Engineer: The target is the SnoaL-like domain protein from Crateriforma conspicua.

Target sequence: MNEAEVKATVDRFIDAWNAKDLASFAECFVEDGDFVNVVAQKAEGSDAIAKMHKHAFETVQSKSTLSLERLDIRELSDRLAGVDFWWKVVGSVSPEGEPMPERTGLIYFVIDSDEGKIVSGRNADYSEKRY

Starting minibinder: MDAVERLLRELLPAFSDRQIQEIRRVALRVGGDIPEAKWKLWFEFFRDMQMPVEEIIYYIRKFVKKEREQ

Co-folded model of the target and the binder:
Amino acid sequence: MNEAEVKATVDRFIDAWNAKDLASFAECFVEDGDFVNVVAQKAEGSDAIAKMHKHAFETVQSKSTLSLERLDIRELSDRLAGVDFWWKVVGSVSPEGEPMPERTGLIYFVIDSDEGKIVSGRNADYSEKRY
Amino acid sequence: MDAVERLLRELLPAFSDRQIQEIRRVALRVGGDIPEAKWKLWFEFFRDMQMPVEEIIYYIRKFVKKEREQ
């Protein structure tokens, strides 16, 4: 597993998210990748993953900034990494234009370091309360 | 089915029936006369922020209080 390529893959994800660019965002994932968000909605395929984020990139996240808080990388195989990506987002806005508090969270990525692309993503909530 | 429930099922389909009814009950209790178009904007926002049920309920109460003061 190529750790430098794993870090570069994460950097491209951050850059694409911050650019709010759907094509660049889709390119971060393998074509048949998947993503599950914090409310358990699942997107299957790189285009569906980008579509899942489209409205948010155009509205509530249009001026926000995603940053890396912490990255933990675990080798899963010769080419695959499991990645704990702790993120922070600042500058989200409400429908009426009010600034939202910063948010933090965790995505677990499976990254193919040979392709430099995300195979699977699971966005977890830091919620202190579970049902 | 009222408009609030229809919007919740359209915009937040991953929630269970129980979760949908919990959000709906709060929305109707504190803002039953708020226009459907305004609920759509707020439910799209909750979806886009990927808010869990408790946070959605918090902001419904907060947003309706602010509306009534205007």

Analyst: All structures and effects here come from computed models of the binding interface, not from measurements.

Engineer: How does the binder mutant L12→F + F63→W fare against the starting design?

Analyst: It is predicted to fare better and becomes the reference. Neither old residue holds a lasting contact. Now W63, in helix 4, rests against target loop residues S94 and P95, while F12, in a loop, grazes target Q41. Binder K38 and W42 lose their contacts with the target's P95–E96 stretch. The larger rings plausibly cover more surface, but neither change can take the credit alone.

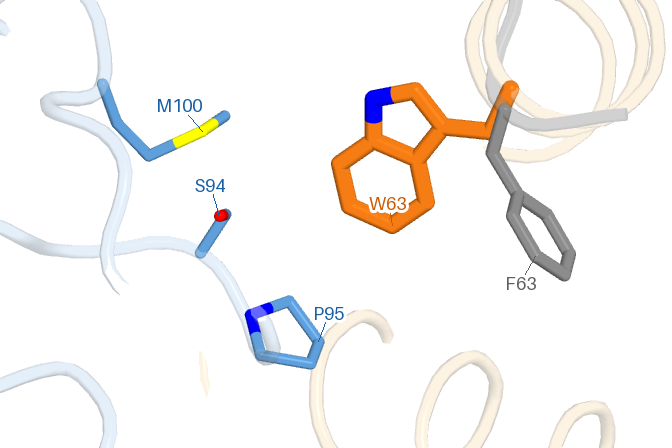
F63→W beside target S94, P95 and M100, with the old side chain gray, the new one orange and target residues blue. The close-ups each come from a single predicted structure, whose polar contacts are dashed; the text goes by what most predictions agree on, which may be fewer bonds.

Engineer: Assume E55→H + W63→L is introduced. Is binding predicted to drop?

Analyst: Yes, it is, so the reference stays. Binder E55, in helix 4, forms salt bridges with target R103 and R130, whereas histidine only leans on target Y131. Leucine gives up the tryptophan's hold on S94 and P95. Either loss could matter.

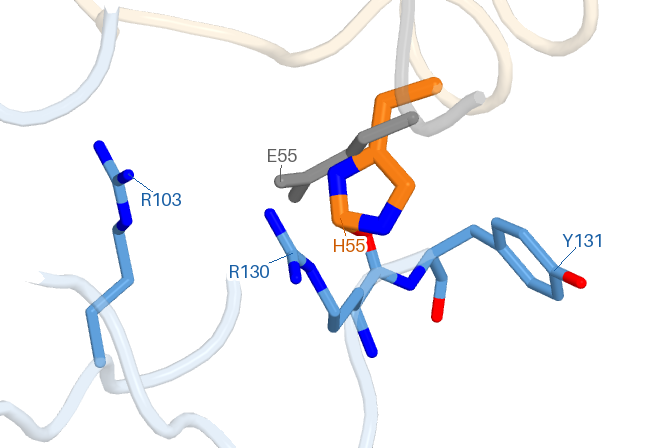
E55→H with target R103, R130 and Y131.

Engineer: Which direction does affinity move with R68→K?

Analyst: Nowhere much, by prediction, and R68 stays. Neither side chain at this helix 4 position engages the target, and the charge is unchanged.

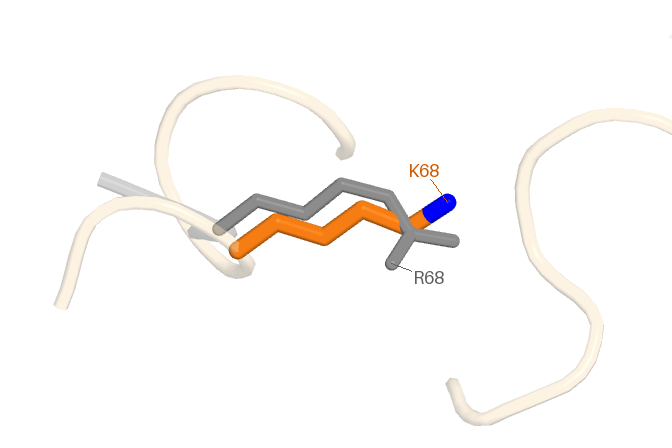
R68→K, with no target residue near enough to draw.

Engineer: How does A14→G compare with the reference?

Analyst: It fares better in the models and is carried forward. The loop alanine lies against target A40 and Q41, while glycine only brushes V39 and A40. Binder F12 now settles on target V39, though hydrogen bonds to target Q41 and H55 disappear. Glycine's flexibility may let the loop seat that ring better.

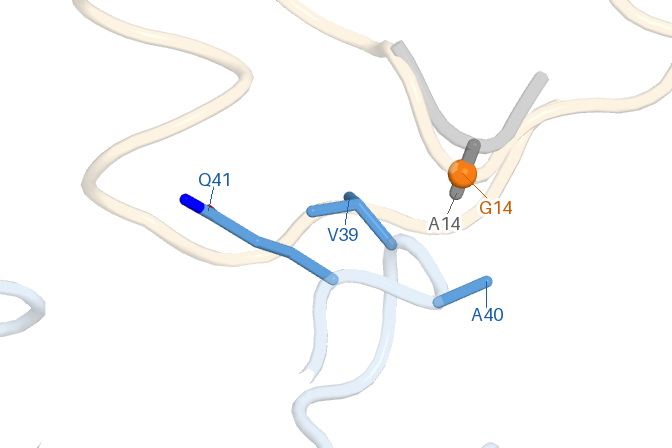
A14→G with target V39, A40 and Q41.

Engineer: Suppose we make E55→Q. Is binding expected to drop?

Analyst: Yes, it is expected to drop sharply, so E55 stays. Glutamate pairs with target R103 and touches Y131, but glutamine hardly reaches R103. The two are nearly the same size, which points to the negative charge as what counts.

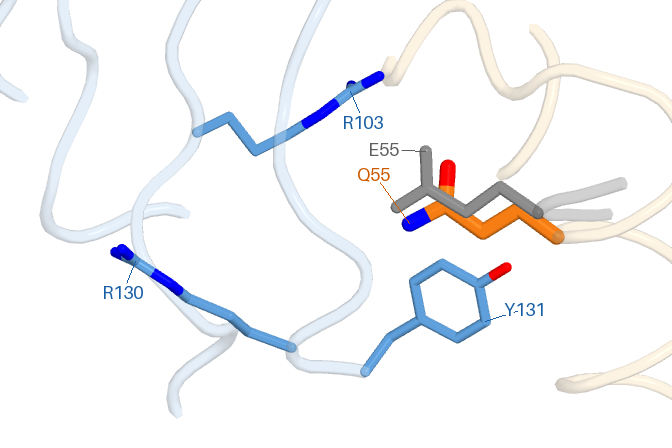
E55→Q with target R103, R130 and Y131.

Engineer: Which way does affinity go with F15→E?

Analyst: Downward, in the prediction, and we keep F15. This loop phenylalanine sits against target V39, and glutamate loses that contact. A charged group is probably a poor partner for valine's hydrocarbon surface.

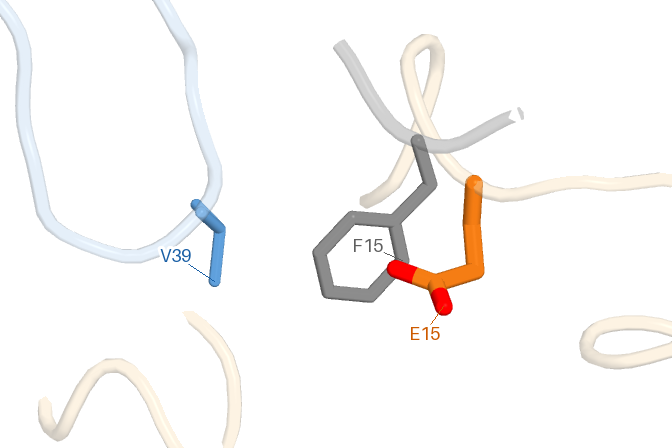
F15→E with target V39.

Engineer: How does the E55→S mutant fare?

Analyst: Far worse, the models say, so it is discarded. Short, neutral serine loses the salt bridge to target R103 and only skims R130 and Y131. Binder W63 also slips off target P95. A small polar group apparently cannot replace the carboxylate.

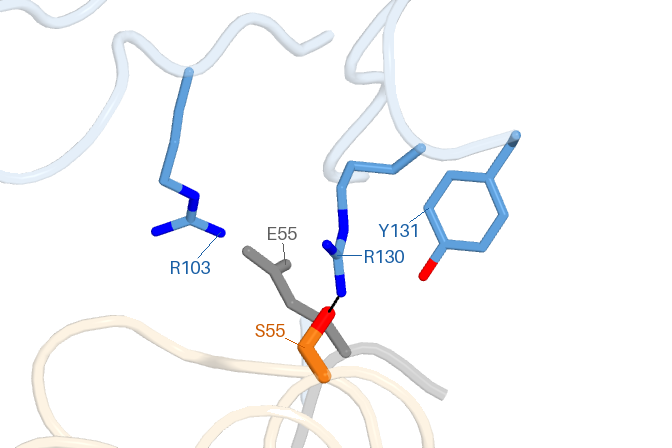
E55→S with target R103, R130 and Y131.

Engineer: With E55→L + W63→T, is binding predicted to drop?

Analyst: Yes, steeply, and neither change is kept. The models cannot place this mutant reliably, so there are no new contacts to read. It removes both the charge facing target R103 and the ring covering S94 and P95, and their effects cannot be separated.

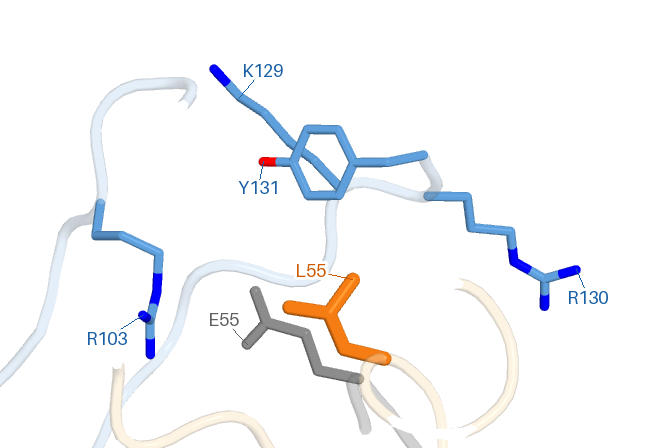
E55→L with target R103, K129, R130 and Y131.

Engineer: Where does R47→Y take affinity?

Analyst: Upward, by prediction, making this the reference. Arginine, in helix 3, only grazes target H55. Tyrosine hydrogen-bonds to target strand residues N37 and Q41 and lies against V39 and Q41. A ring tipped with a hydroxyl seems to suit this mix of greasy surface and amides, despite binder Q50 losing its hydrogen bond to target N123.

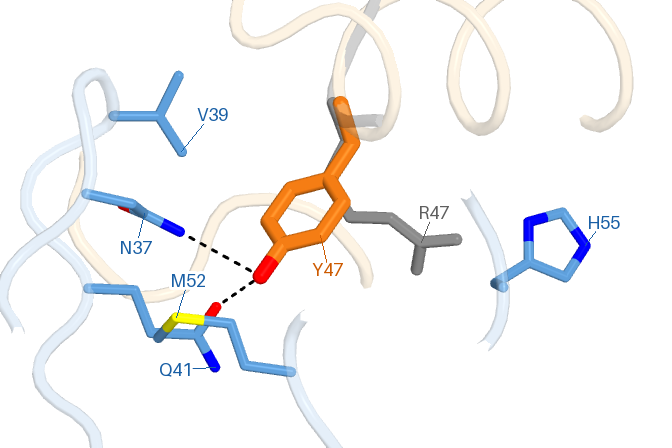
R47→Y with target N37, V39, Q41, M52 and H55.

Engineer: How does L41→R + E55→I compare?

Analyst: It is predicted to fare worse, so both original residues stay. Binder L41, in helix 3, touches target P95, and arginine lets go of it. Isoleucine keeps contact with target Y131 but cannot form salt bridges with R103 and R130. The lost charge fits the earlier mutants, though L41→R may contribute.

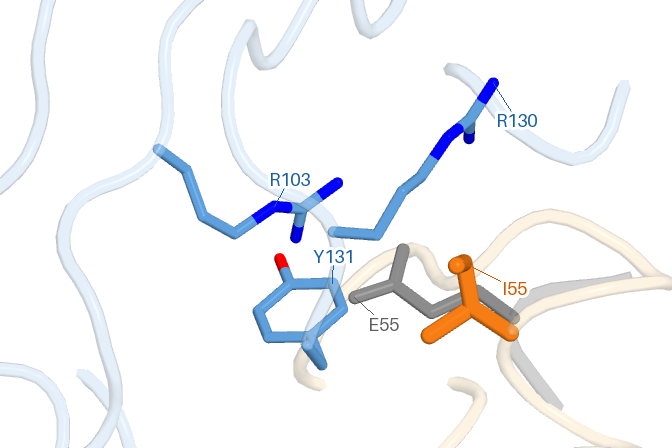
E55→I with target R103, R130 and Y131.

Engineer: Assume P13→S is introduced. Does predicted binding drop?

Analyst: No, it stays about level, and P13 remains. The loop proline rests on target Q41, and serine hydrogen-bonds to it instead. Binder L11 gains a backbone hydrogen bond to Q41, while Y47 loses its bond to target N37. These trades may roughly cancel.

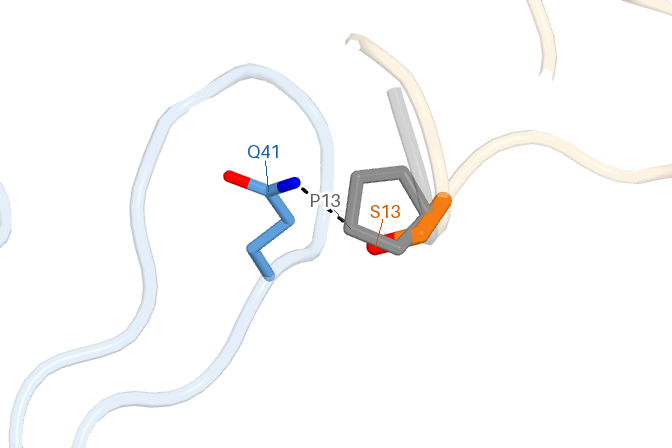
P13→S with target Q41.

Engineer: Which direction does affinity move with F45→G?

Analyst: The predicted move is upward, and this becomes the reference. Phenylalanine, in helix 3, contacts target V60, S94, P95 and M100, while glycine scarcely meets V60 and P95. However, binder W63 now reaches target M100, and binder K38 and L41 engage target E96, with K38 forming a salt bridge. Removing the ring may let the target loop settle against these neighbours. Binder D48 and M49 lose some contacts too, so the explanation is incomplete.

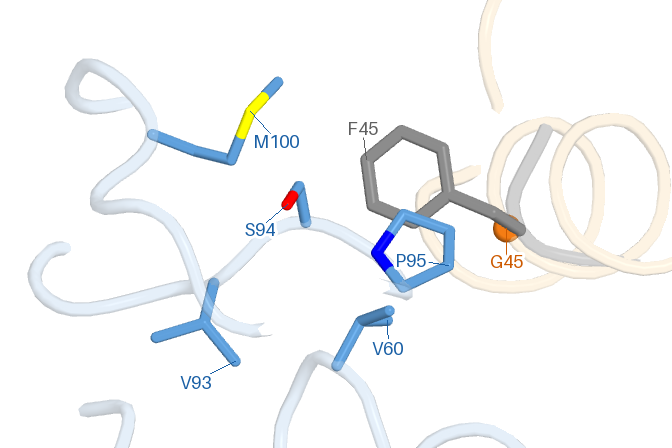
F45→G with target V60, V93, S94, P95 and M100.

Engineer: And how does G45→N fare?

Analyst: Far worse in the prediction, with no dependable bound arrangement, so G45 stays. Size alone is an unlikely cause, since the larger phenylalanine is accommodated here. More plausibly, a polar amide is unwelcome among target V60, P95 and M100.

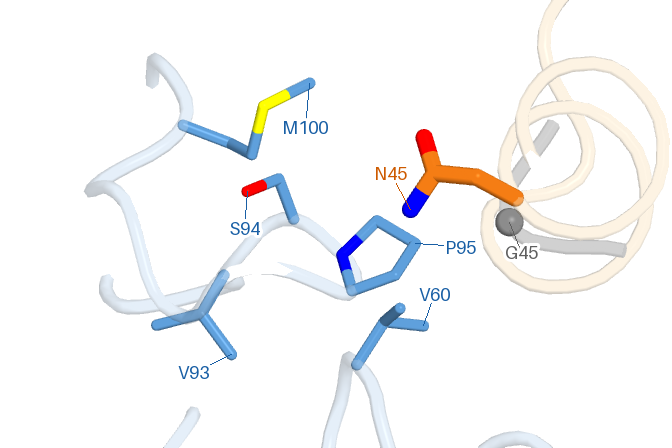
G45→N with target V60, V93, S94, P95 and M100.

Engineer: Would R61→K be expected to lower binding?

Analyst: No, it is expected to stay about the same, and the reference stands. Both positively charged residues at this helix 4 position stay clear of the target.

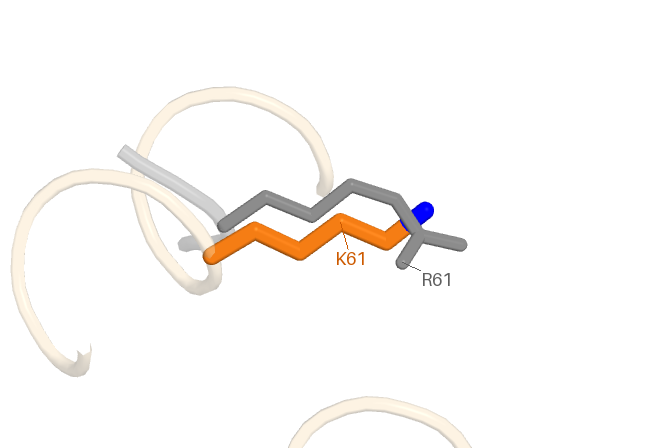
R61→K, with no target residue near enough to draw.

Engineer: Which way does P52→R move affinity?

Analyst: Downward, as modelled, so P52 stays. The loop proline touches target D125. Arginine keeps that contact, adds a salt bridge to it and hydrogen-bonds to the backbone of target Y126. Those gains do not explain the decline. Perhaps proline's rigidity matters more, between helices 3 and 4.

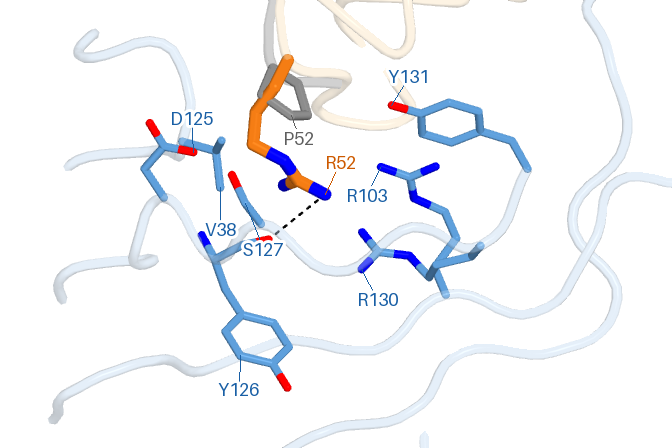
P52→R with target V38, R103, D125, Y126, S127, R130 and Y131.

Engineer: How does Y47→Q compare with the reference?

Analyst: It is predicted to fare worse, and tyrosine is retained. Glutamine just brushes target Q41, losing the hydrogen bonds to N37 and Q41 and the contact with V39. Binder L11 and Q50 regain hydrogen bonds, apparently without compensating. Like arginine, this flexible polar side chain seems a poor substitute for the ring.

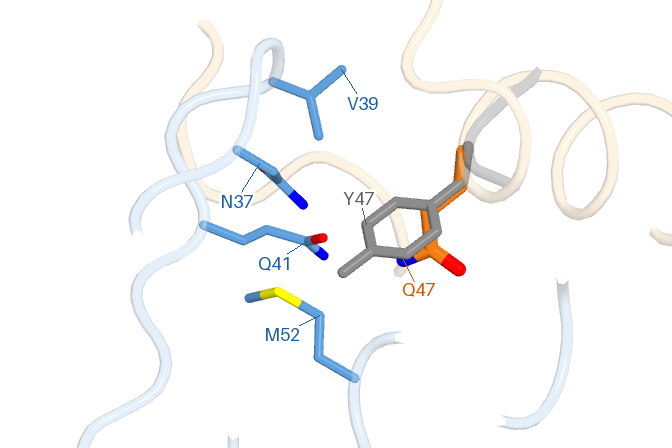
Y47→Q with target N37, V39, Q41 and M52.

Engineer: Suppose M49→E is introduced. Is binding predicted to drop?

Analyst: Yes, greatly, and the change is rejected. Methionine, in helix 3, nestles against target V60 and M100 while its backbone hydrogen-bonds to R103. With glutamate the models find no convincing placement. Burying a charge in that hydrophobic patch is probably costly, even with R103 nearby.

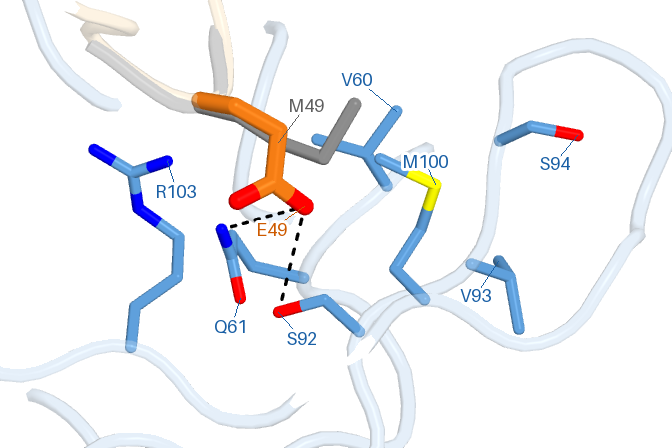
M49→E with target V60, Q61, S92, V93, S94, M100 and R103.

Engineer: Where does affinity go with F15→N?

Analyst: Downward again, by prediction, so F15 stays. Asparagine loses the contact with target V39. Binder F12 also leaves V39, P13 leaves target Q41, and Y47 loses its hydrogen bond to target N37. Since neutral asparagine and charged glutamate both do worse, the missing hydrophobic ring is the likely cause.

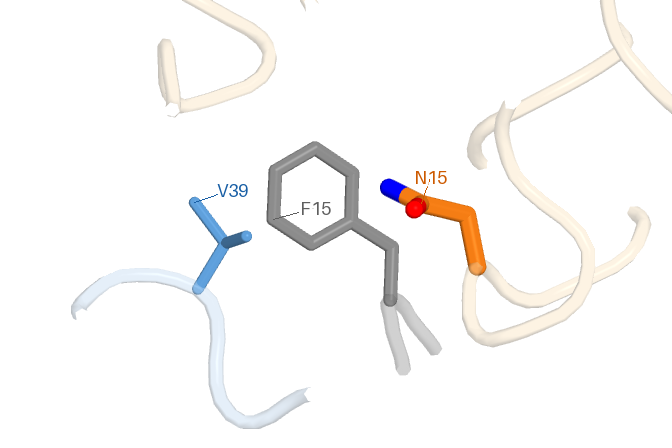
F15→N with target V39.

Engineer: Which design is best overall?

Analyst: The one carrying L12→F + A14→G + F45→G + R47→Y + F63→W. It is predicted to bind far better than the start, and its interface is modelled with confidence.

Final sequence: MDAVERLLRELFPGFSDRQIQEIRRVALRVGGDIPEAKWKLWFEGFYDMQMPVEEIIYYIRKWVKKEREQ

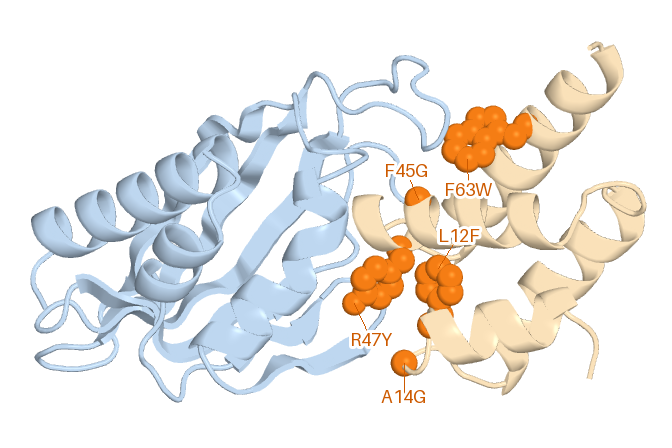
The final complex, with the target pale blue, the binder pale orange and side chains that differ from the start as orange spheres.

Engineer: What does this target want from a binder?

Analyst: The predictions favor a negative charge at binder position 55, facing target R103, and hydrophobic cover on two patches. Around target V39, they favor F15, joined by F12, a flexible G14, and Y47, whose hydroxyl reaches N37 and Q41. Around target V60, P95 and M100, they favor M49 and glycine at 45, with L41 and W63 alongside, although 12, 41 and 63 are never changed alone.

Binder D48 hydrogen-bonds to target H55 and T59, Q50 to the backbone of V38, and K38 and K66 pair with E96 and E98, but these positions are untested. Serine at 13 and lysine at 61 or 68 make little predicted difference.

The predictions argue against neutralizing E55, putting polar or charged side chains at 15, 45 or 49, and trading Y47 for a flexible polar residue. They also favor keeping P52, where an added salt bridge does not make a better design.